The target was an ArpU-family phage transcriptional regulator from Ligilactobacillus equi, possibly a single domain of it: MIFDEVDQKKTADKVDTFFKKDYERLKVMASVSIGSSSYGERVSESKLNGQEERYTRKAWASQIVEAVQTAINSCDERCKNLLELRYLKNYAVWQVAQNIGYSDSMYHQLRRKACNQFADAFEVVAEPLLGDDSDLHVYK

The starting binder was a 116-residue nanobody: EVQLVESGGGLVQAGGSLRLFCAASGFTVSRATMAWLRQAPGKRREWVALIFVSGSPFYADSVKDRFTISRDNAKNTVSLQMNSLKPEDTAIYFCARLSIFLDTLWGQGTQVTVSS

The two are predicted to dock like this:
Amino acid sequence: MIFDEVDQKKTADKVDTFFKKDYERLKVMASVSIGSSSYGERVSESKLNGQEERYTRKAWASQIVEAVQTAINSCDERCKNLLELRYLKNYAVWQVAQNIGYSDSMYHQLRRKACNQFADAFEVVAEPLLGDDSDLHVYK
Amino acid sequence: EVQLVESGGGLVQAGGSLRLFCAASGFTVSRATMAWLRQAPGKRREWVALIFVSGSPFYADSVKDRFTISRDNAKNTVSLQMNSLKPEDTAIYFCARLSIFLDTLWGQGTQVTVSS
């Protein structure tokens, strides 16, 4: 049987980058349309058009944020806890390791597992929204 | 080469209809979130419609019930049916592919002018 084999280490690194960069930006788009209005008090007609564009991106971003949450919730309990602490609550690595009772070495093994479970779940959950962008795997 | 090319724009009287087309090359429209945006003279670009990979559409309030976004997978195109056109719909209309990883891909735009 011939399959594309997943590079689990590179997949975990891609998932890490996704959470730290793309997901953070999506969360801002999904939640901040009201908070961003404070910038707009100095802006007239441009503010109105910019608000409409931000609301459009908010709808798109909100669906993706929901898909991320669903994918995290489908992971094994330890993997879910790691993902929540590290990427949703922004705990430092040592804080997460301490919380889950793991050494640094064991933490990194669990992180790789958790990120790969997330990639598997996210591909399924996000496919109706994003199509090809739902695949966070890196293949050998 | 990845590109989007819009067509179908023109001059139409208020109350009329027009259908815009967006032809994609270098990627498959059914595998990405696709959108239509517009830019009126002197204004910023604004969202009009978006279609998710599932086929579920989402519309700006200003065009809801008048415009319909759709996809033709065999022709690899996205279209925008515009009914009950108003002078305020006058704009350059752009097709776009949205991605969480790649920069938004834009077409060159097609002019729609609605006369009173």

The modelled site comprised helical target residues, including Phe18, Trp60, Pro128 and Leu129, bordered by the acidic Glu127, Asp132 and Asp133. Numbering is sequential along each chain and follows no antibody scheme. All structures and effects on binding were computed, and none was measured.

In trial 1, R31G came out far behind the starting design in the prediction. Arg31, in CDR1, had formed salt bridges with target Glu127 and Asp132 and rested against Gly131. Glycine offers neither charge nor reach, which may explain why no reliable complex was modelled.

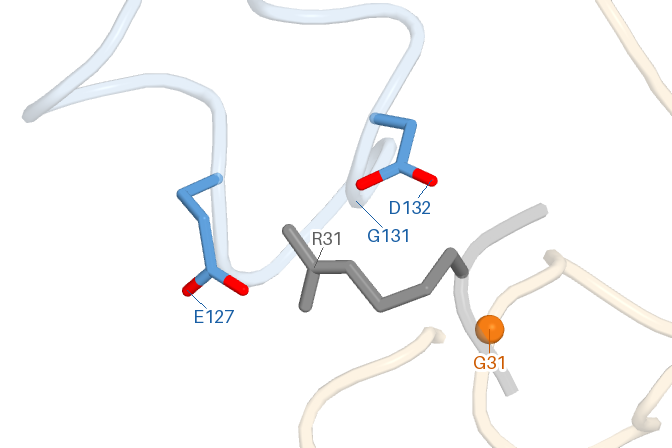
R31G beside target Glu127, Gly131 and Asp132, with the old side chain gray, the new one orange and target residues blue. Dashes in these pictures mark polar contacts in a single prediction; only those that persist from model to model count as bonds in the text.

Trial 2, F52L, was predicted to diminish binding sharply. The ring of Phe52, in CDR2, had lain against target Trp60, Gln63 and Leu129. The mutant could not be placed with confidence, suggesting that a smaller hydrophobic side chain was insufficient here.

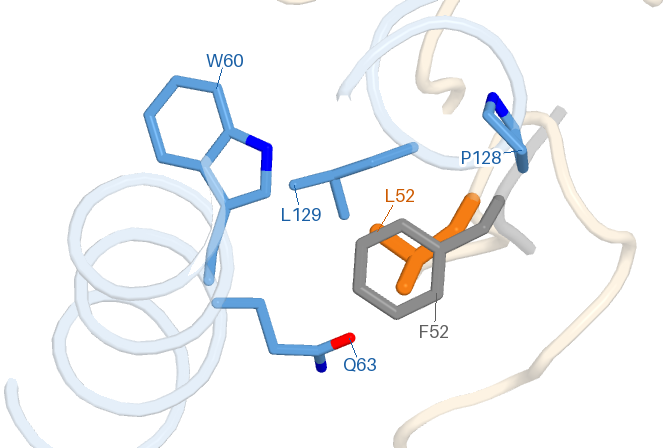
F52L with target Trp60, Gln63 and Leu129.

With L98K, in trial 3, computed binding went down. This CDR3 residue touched target Trp60 both before and after, so the contacts gave no explanation. Partly burying a charge may have been costly.

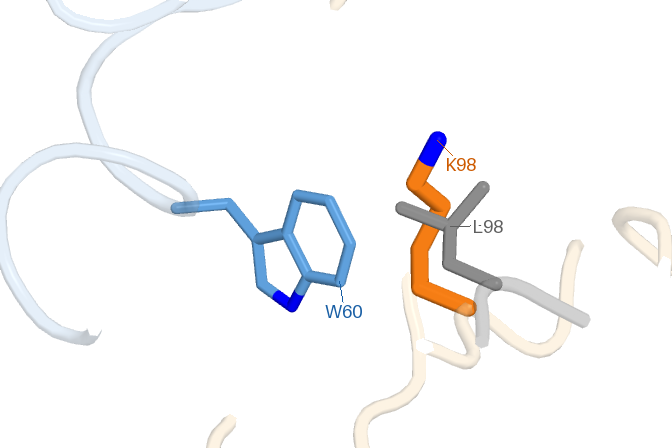
L98K next to target Trp60.

F52Q, in trial 4, was expected to reduce affinity greatly. Gln52 hydrogen-bonded to target Gln63 but gave up the packing on Trp60 and Leu129, apparently a poor exchange for an aromatic face.

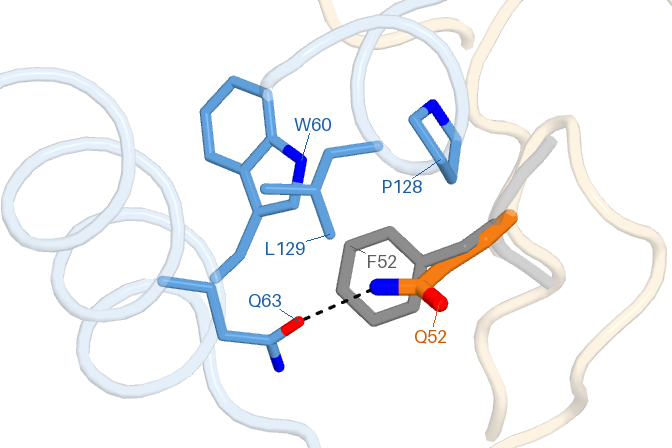
F52Q near target Trp60, Gln63 and Leu129.

In trial 5, S54N came out ahead in the prediction and became the current lead. Like serine, Asn54 in CDR2 packed on target Pro128 and shared a backbone hydrogen bond with it. The neighbouring Val53 gained packing on Pro128 and a backbone bond to Leu129, while binder Ile100 traded packing on Trp60 and Asp133 for Asp22. The benefit may therefore have come indirectly, from how the loops settled.

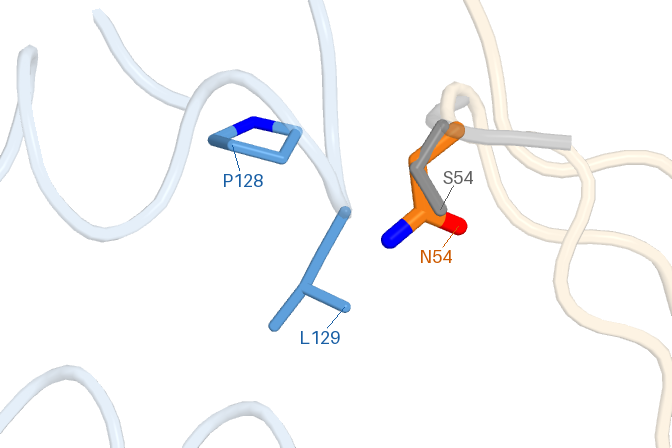
S54N beside target Pro128 and Leu129.

Trial 6, N54Y+F101K, was far less likely to bind than the current lead, by the model, and yielded no dependable pose. Tyrosine may have crowded target Pro128, while lysine removed the CDR3 ring that had contacted Phe18, Asp22, Asp133 and Leu136. The two effects could not be separated.

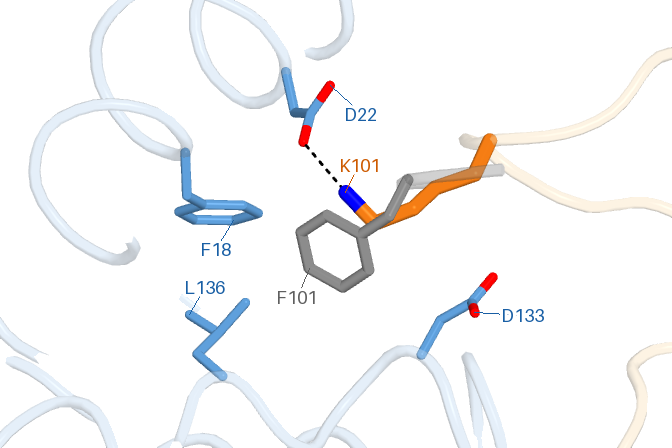
F101K with target Phe18, Asp22, Asp133 and Leu136.

Computed binding fell steeply with R31G+F58Y in trial 7. Gly31 only grazed target Leu130, Gly131 and Asp132, and the salt bridges were gone. Tyr58, in CDR2, kept the contact that phenylalanine had made with Ala59. Given trial 1, loss of the arginine was the likelier cause.

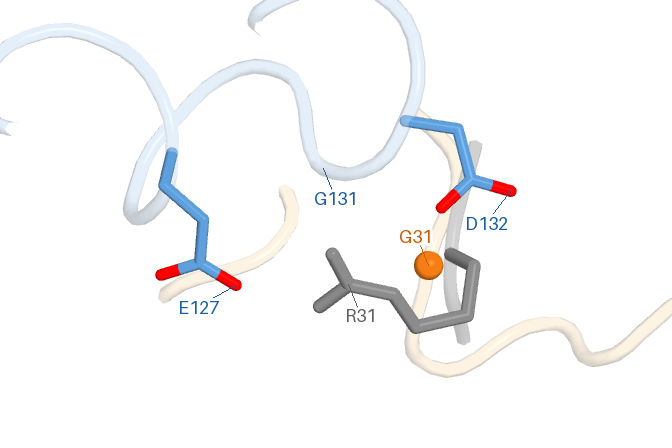
R31G near target Glu127, Gly131 and Asp132.

F58Y alone, in trial 8, left predicted binding essentially unchanged and was not retained. Either ring rested on target Ala59, and the added hydroxyl found no partner. This supported attributing the preceding drop to R31G.

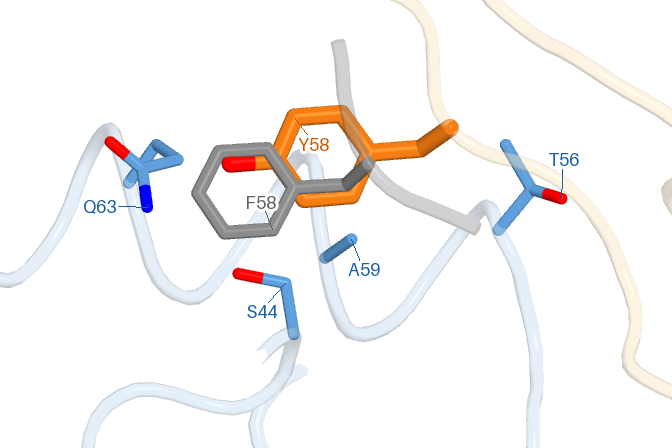
F58Y with target Thr56, Ala59 and Gln63.

In trial 9, F52S+L98R came out far behind in the prediction, without a credible complex. Both original residues had packed on target Trp60. Removing the ring at 52 and introducing a charge at 98 echoed earlier losses, although their individual shares were unresolved.

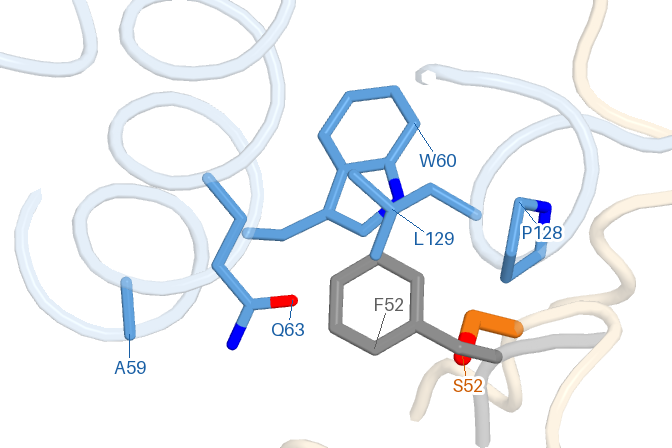
F52S near target Trp60, Gln63 and Leu129.

Trial 10, S99T, was predicted to diminish binding severely. Ser99, in CDR3, had hydrogen-bonded to target Asp133. Threonine keeps the hydroxyl, yet the model could not dock the mutant reliably. Its extra methyl group may have crowded the site or altered the loop.

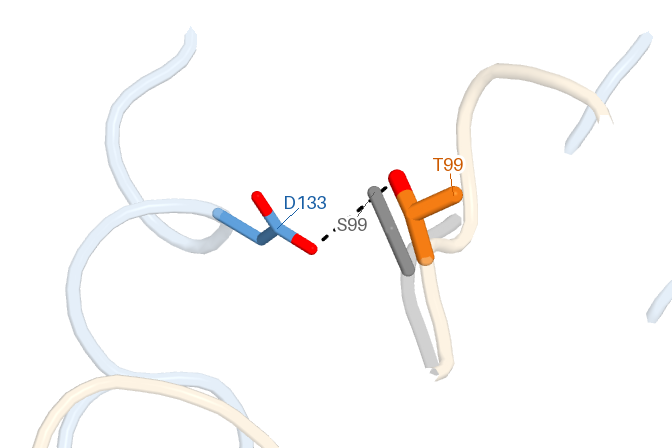
S99T beside target Asp133.

F101Y, in trial 11, came out about level in the prediction, and Phe101 was kept. Tyrosine preserved the contacts with target Phe18, Asp22, Asp133 and Leu136 and added a hydrogen bond to the Asp133 backbone. That bond may have done no more than repay the cost of taking the hydroxyl out of water.

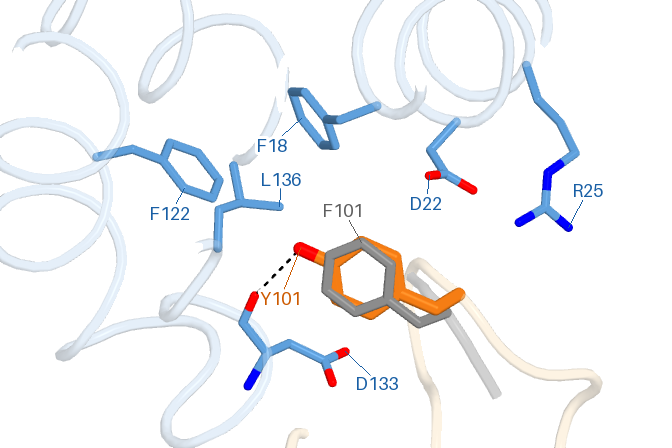
F101Y among target Phe18, Asp22, Asp133 and Leu136.

In trial 12, L50H+F52W was expected to enhance affinity, and both mutations joined Asn54 in the current lead. His50, in CDR2, retained leucine's contact with target Trp60 but not that with Thr56. Trp52 met Trp60, Gln63 and Leu129, as phenylalanine had. Its broader ring may have covered them better, but neither mutation was tested alone.

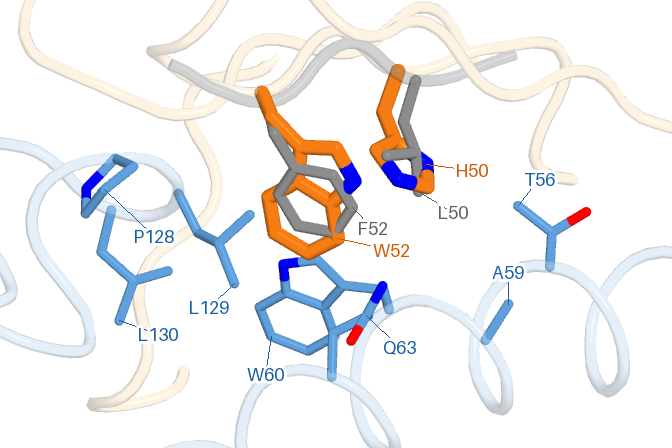
L50H+F52W with target Thr56, Trp60, Gln63 and Leu129.

With W52E, in trial 13, computed binding went down markedly. Glu52 hydrogen-bonded to target Gln63 and still touched Leu129, but left Trp60, and Val53 shifted its backbone bond from Leu129 to Pro128. As with glutamine, a polar contact seemed unable to replace the ring.

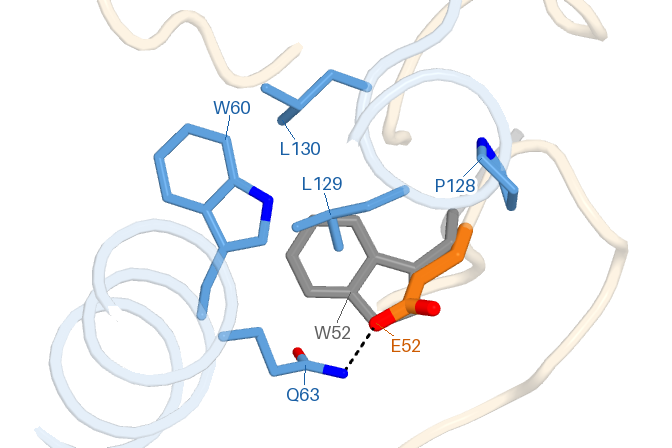
W52E near target Trp60, Gln63 and Leu129.

Trial 14, V53W+S99E, was much less likely to bind, by the model, which found no convincing pose. Val53 had fitted against the target stretch from Pro128 to Gly131, where tryptophan may have been too bulky. Glutamate replaced the hydroxyl bonded to Asp133 with a potentially repulsive charge. Either could have been responsible.

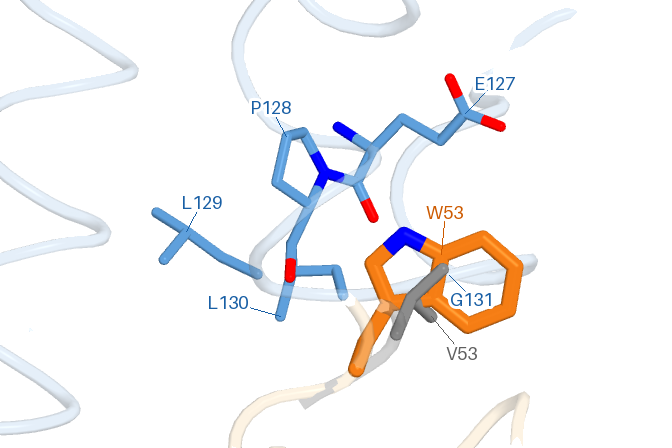
V53W along target Pro128, Leu129, Leu130 and Gly131.

I100S, in trial 15, was expected to reduce affinity drastically, and its placement was uncertain. Ile100, in CDR3, had nestled among target Phe18, Ile64, Phe122 and Leu130, with its backbone bonded to Asp133. A small polar residue would presumably leave this hydrophobic pocket unfilled.

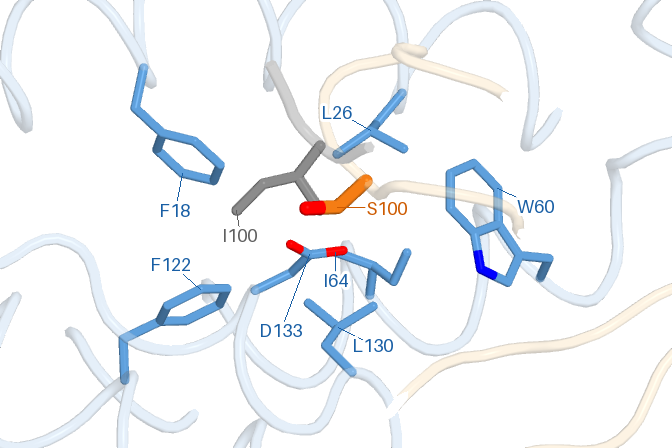
I100S among target Phe18, Ile64, Phe122 and Leu130.

In trial 16, V53R fell far behind the current lead in the prediction. Arg53 formed a salt bridge with target Glu127 and kept the backbone bond to Leu129, but lost valine's packing on Pro128, Leu129 and Leu130. Binder Arg31 meanwhile lost Glu127 and Gly131. The new salt bridge thus appeared merely to displace an existing one, at the expense of a close nonpolar fit.

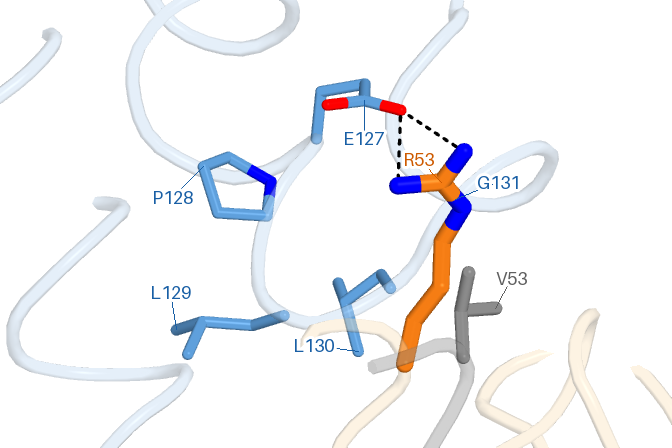
V53R beside target Glu127, Pro128, Leu129 and Leu130.

Trial 17, L98W, was predicted to boost binding and was added to the current lead. Leucine had touched only target Trp60, whereas Trp98 also covered Thr56 and Arg57. Nearby, binder Trp52 reached Ile64, Thr33 moved its hydrogen bond from the Leu129 backbone to Trp60, and Phe58 shifted from Ala59 to Gln63. A large uncharged ring probably suited this helix face, where Arg57 may also have disfavoured the earlier lysine and arginine.

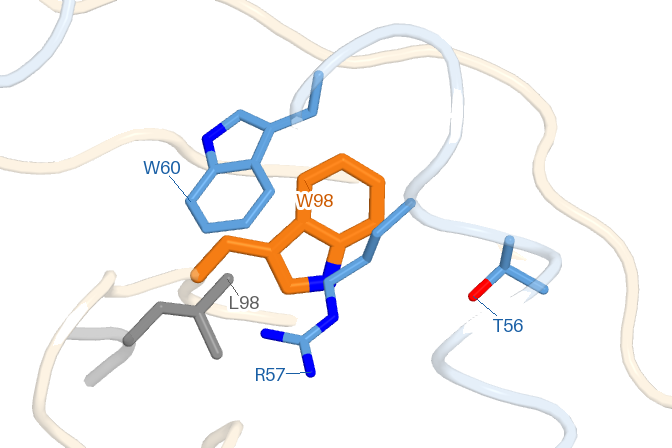
L98W with target Thr56, Arg57 and Trp60.

With I100K, in trial 18, computed binding dropped steeply and no trustworthy pose remained. Ile100 had contacted target Phe18, Leu26, Trp60, Ile64 and Leu130, as well as Asp22 and Asp133. Those acids evidently did not compensate for placing a charge in a largely nonpolar pocket, consistent with the serine result.

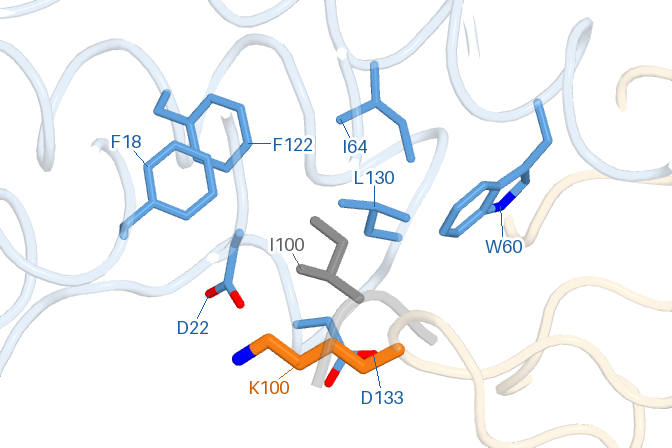
I100K among target Phe18, Asp22, Trp60, Ile64 and Leu130.

The best design overall carried L50H+F52W+S54N+L98W. It came out far ahead of the starting nanobody in the prediction, with a confidently modelled interface.

Its sequence was: EVQLVESGGGLVQAGGSLRLFCAASGFTVSRATMAWLRQAPGKRREWVAHIWVNGSPFYADSVKDRFTISRDNAKNTVSLQMNSLKPEDTAIYFCARWSIFLDTLWGQGTQVTVSS

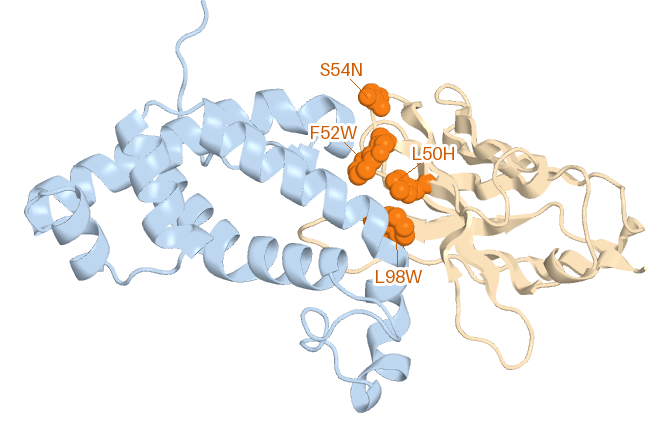
The final complex, with the target pale blue, the binder pale orange and side chains that differ from the start as orange spheres.

For this target, the predictions favoured aromatic packing around its Trp60, with tryptophan at binder position 98 and a ring at 52, where tryptophan scored best when paired with His50. They favoured hydrophobic Ile100 in the pocket lined by target Phe18, Ile64 and Leu130, with either phenylalanine or tyrosine at 101. Either ring also served at 58. Along the target stretch from Pro128 to Gly131, the preference was for compact Val53 and for Asn54, both making backbone hydrogen bonds. The acidic border was best met by Arg31, facing Glu127 and Asp132, and by the small Ser99, facing Asp133. The predictions argued against leucine or polar residues at 52, positive charge at 98, polar or charged residues at 100, enlarging 53 or 99, and removing Arg31. New hydrogen bonds and salt bridges brought no predicted gain where they displaced nonpolar packing.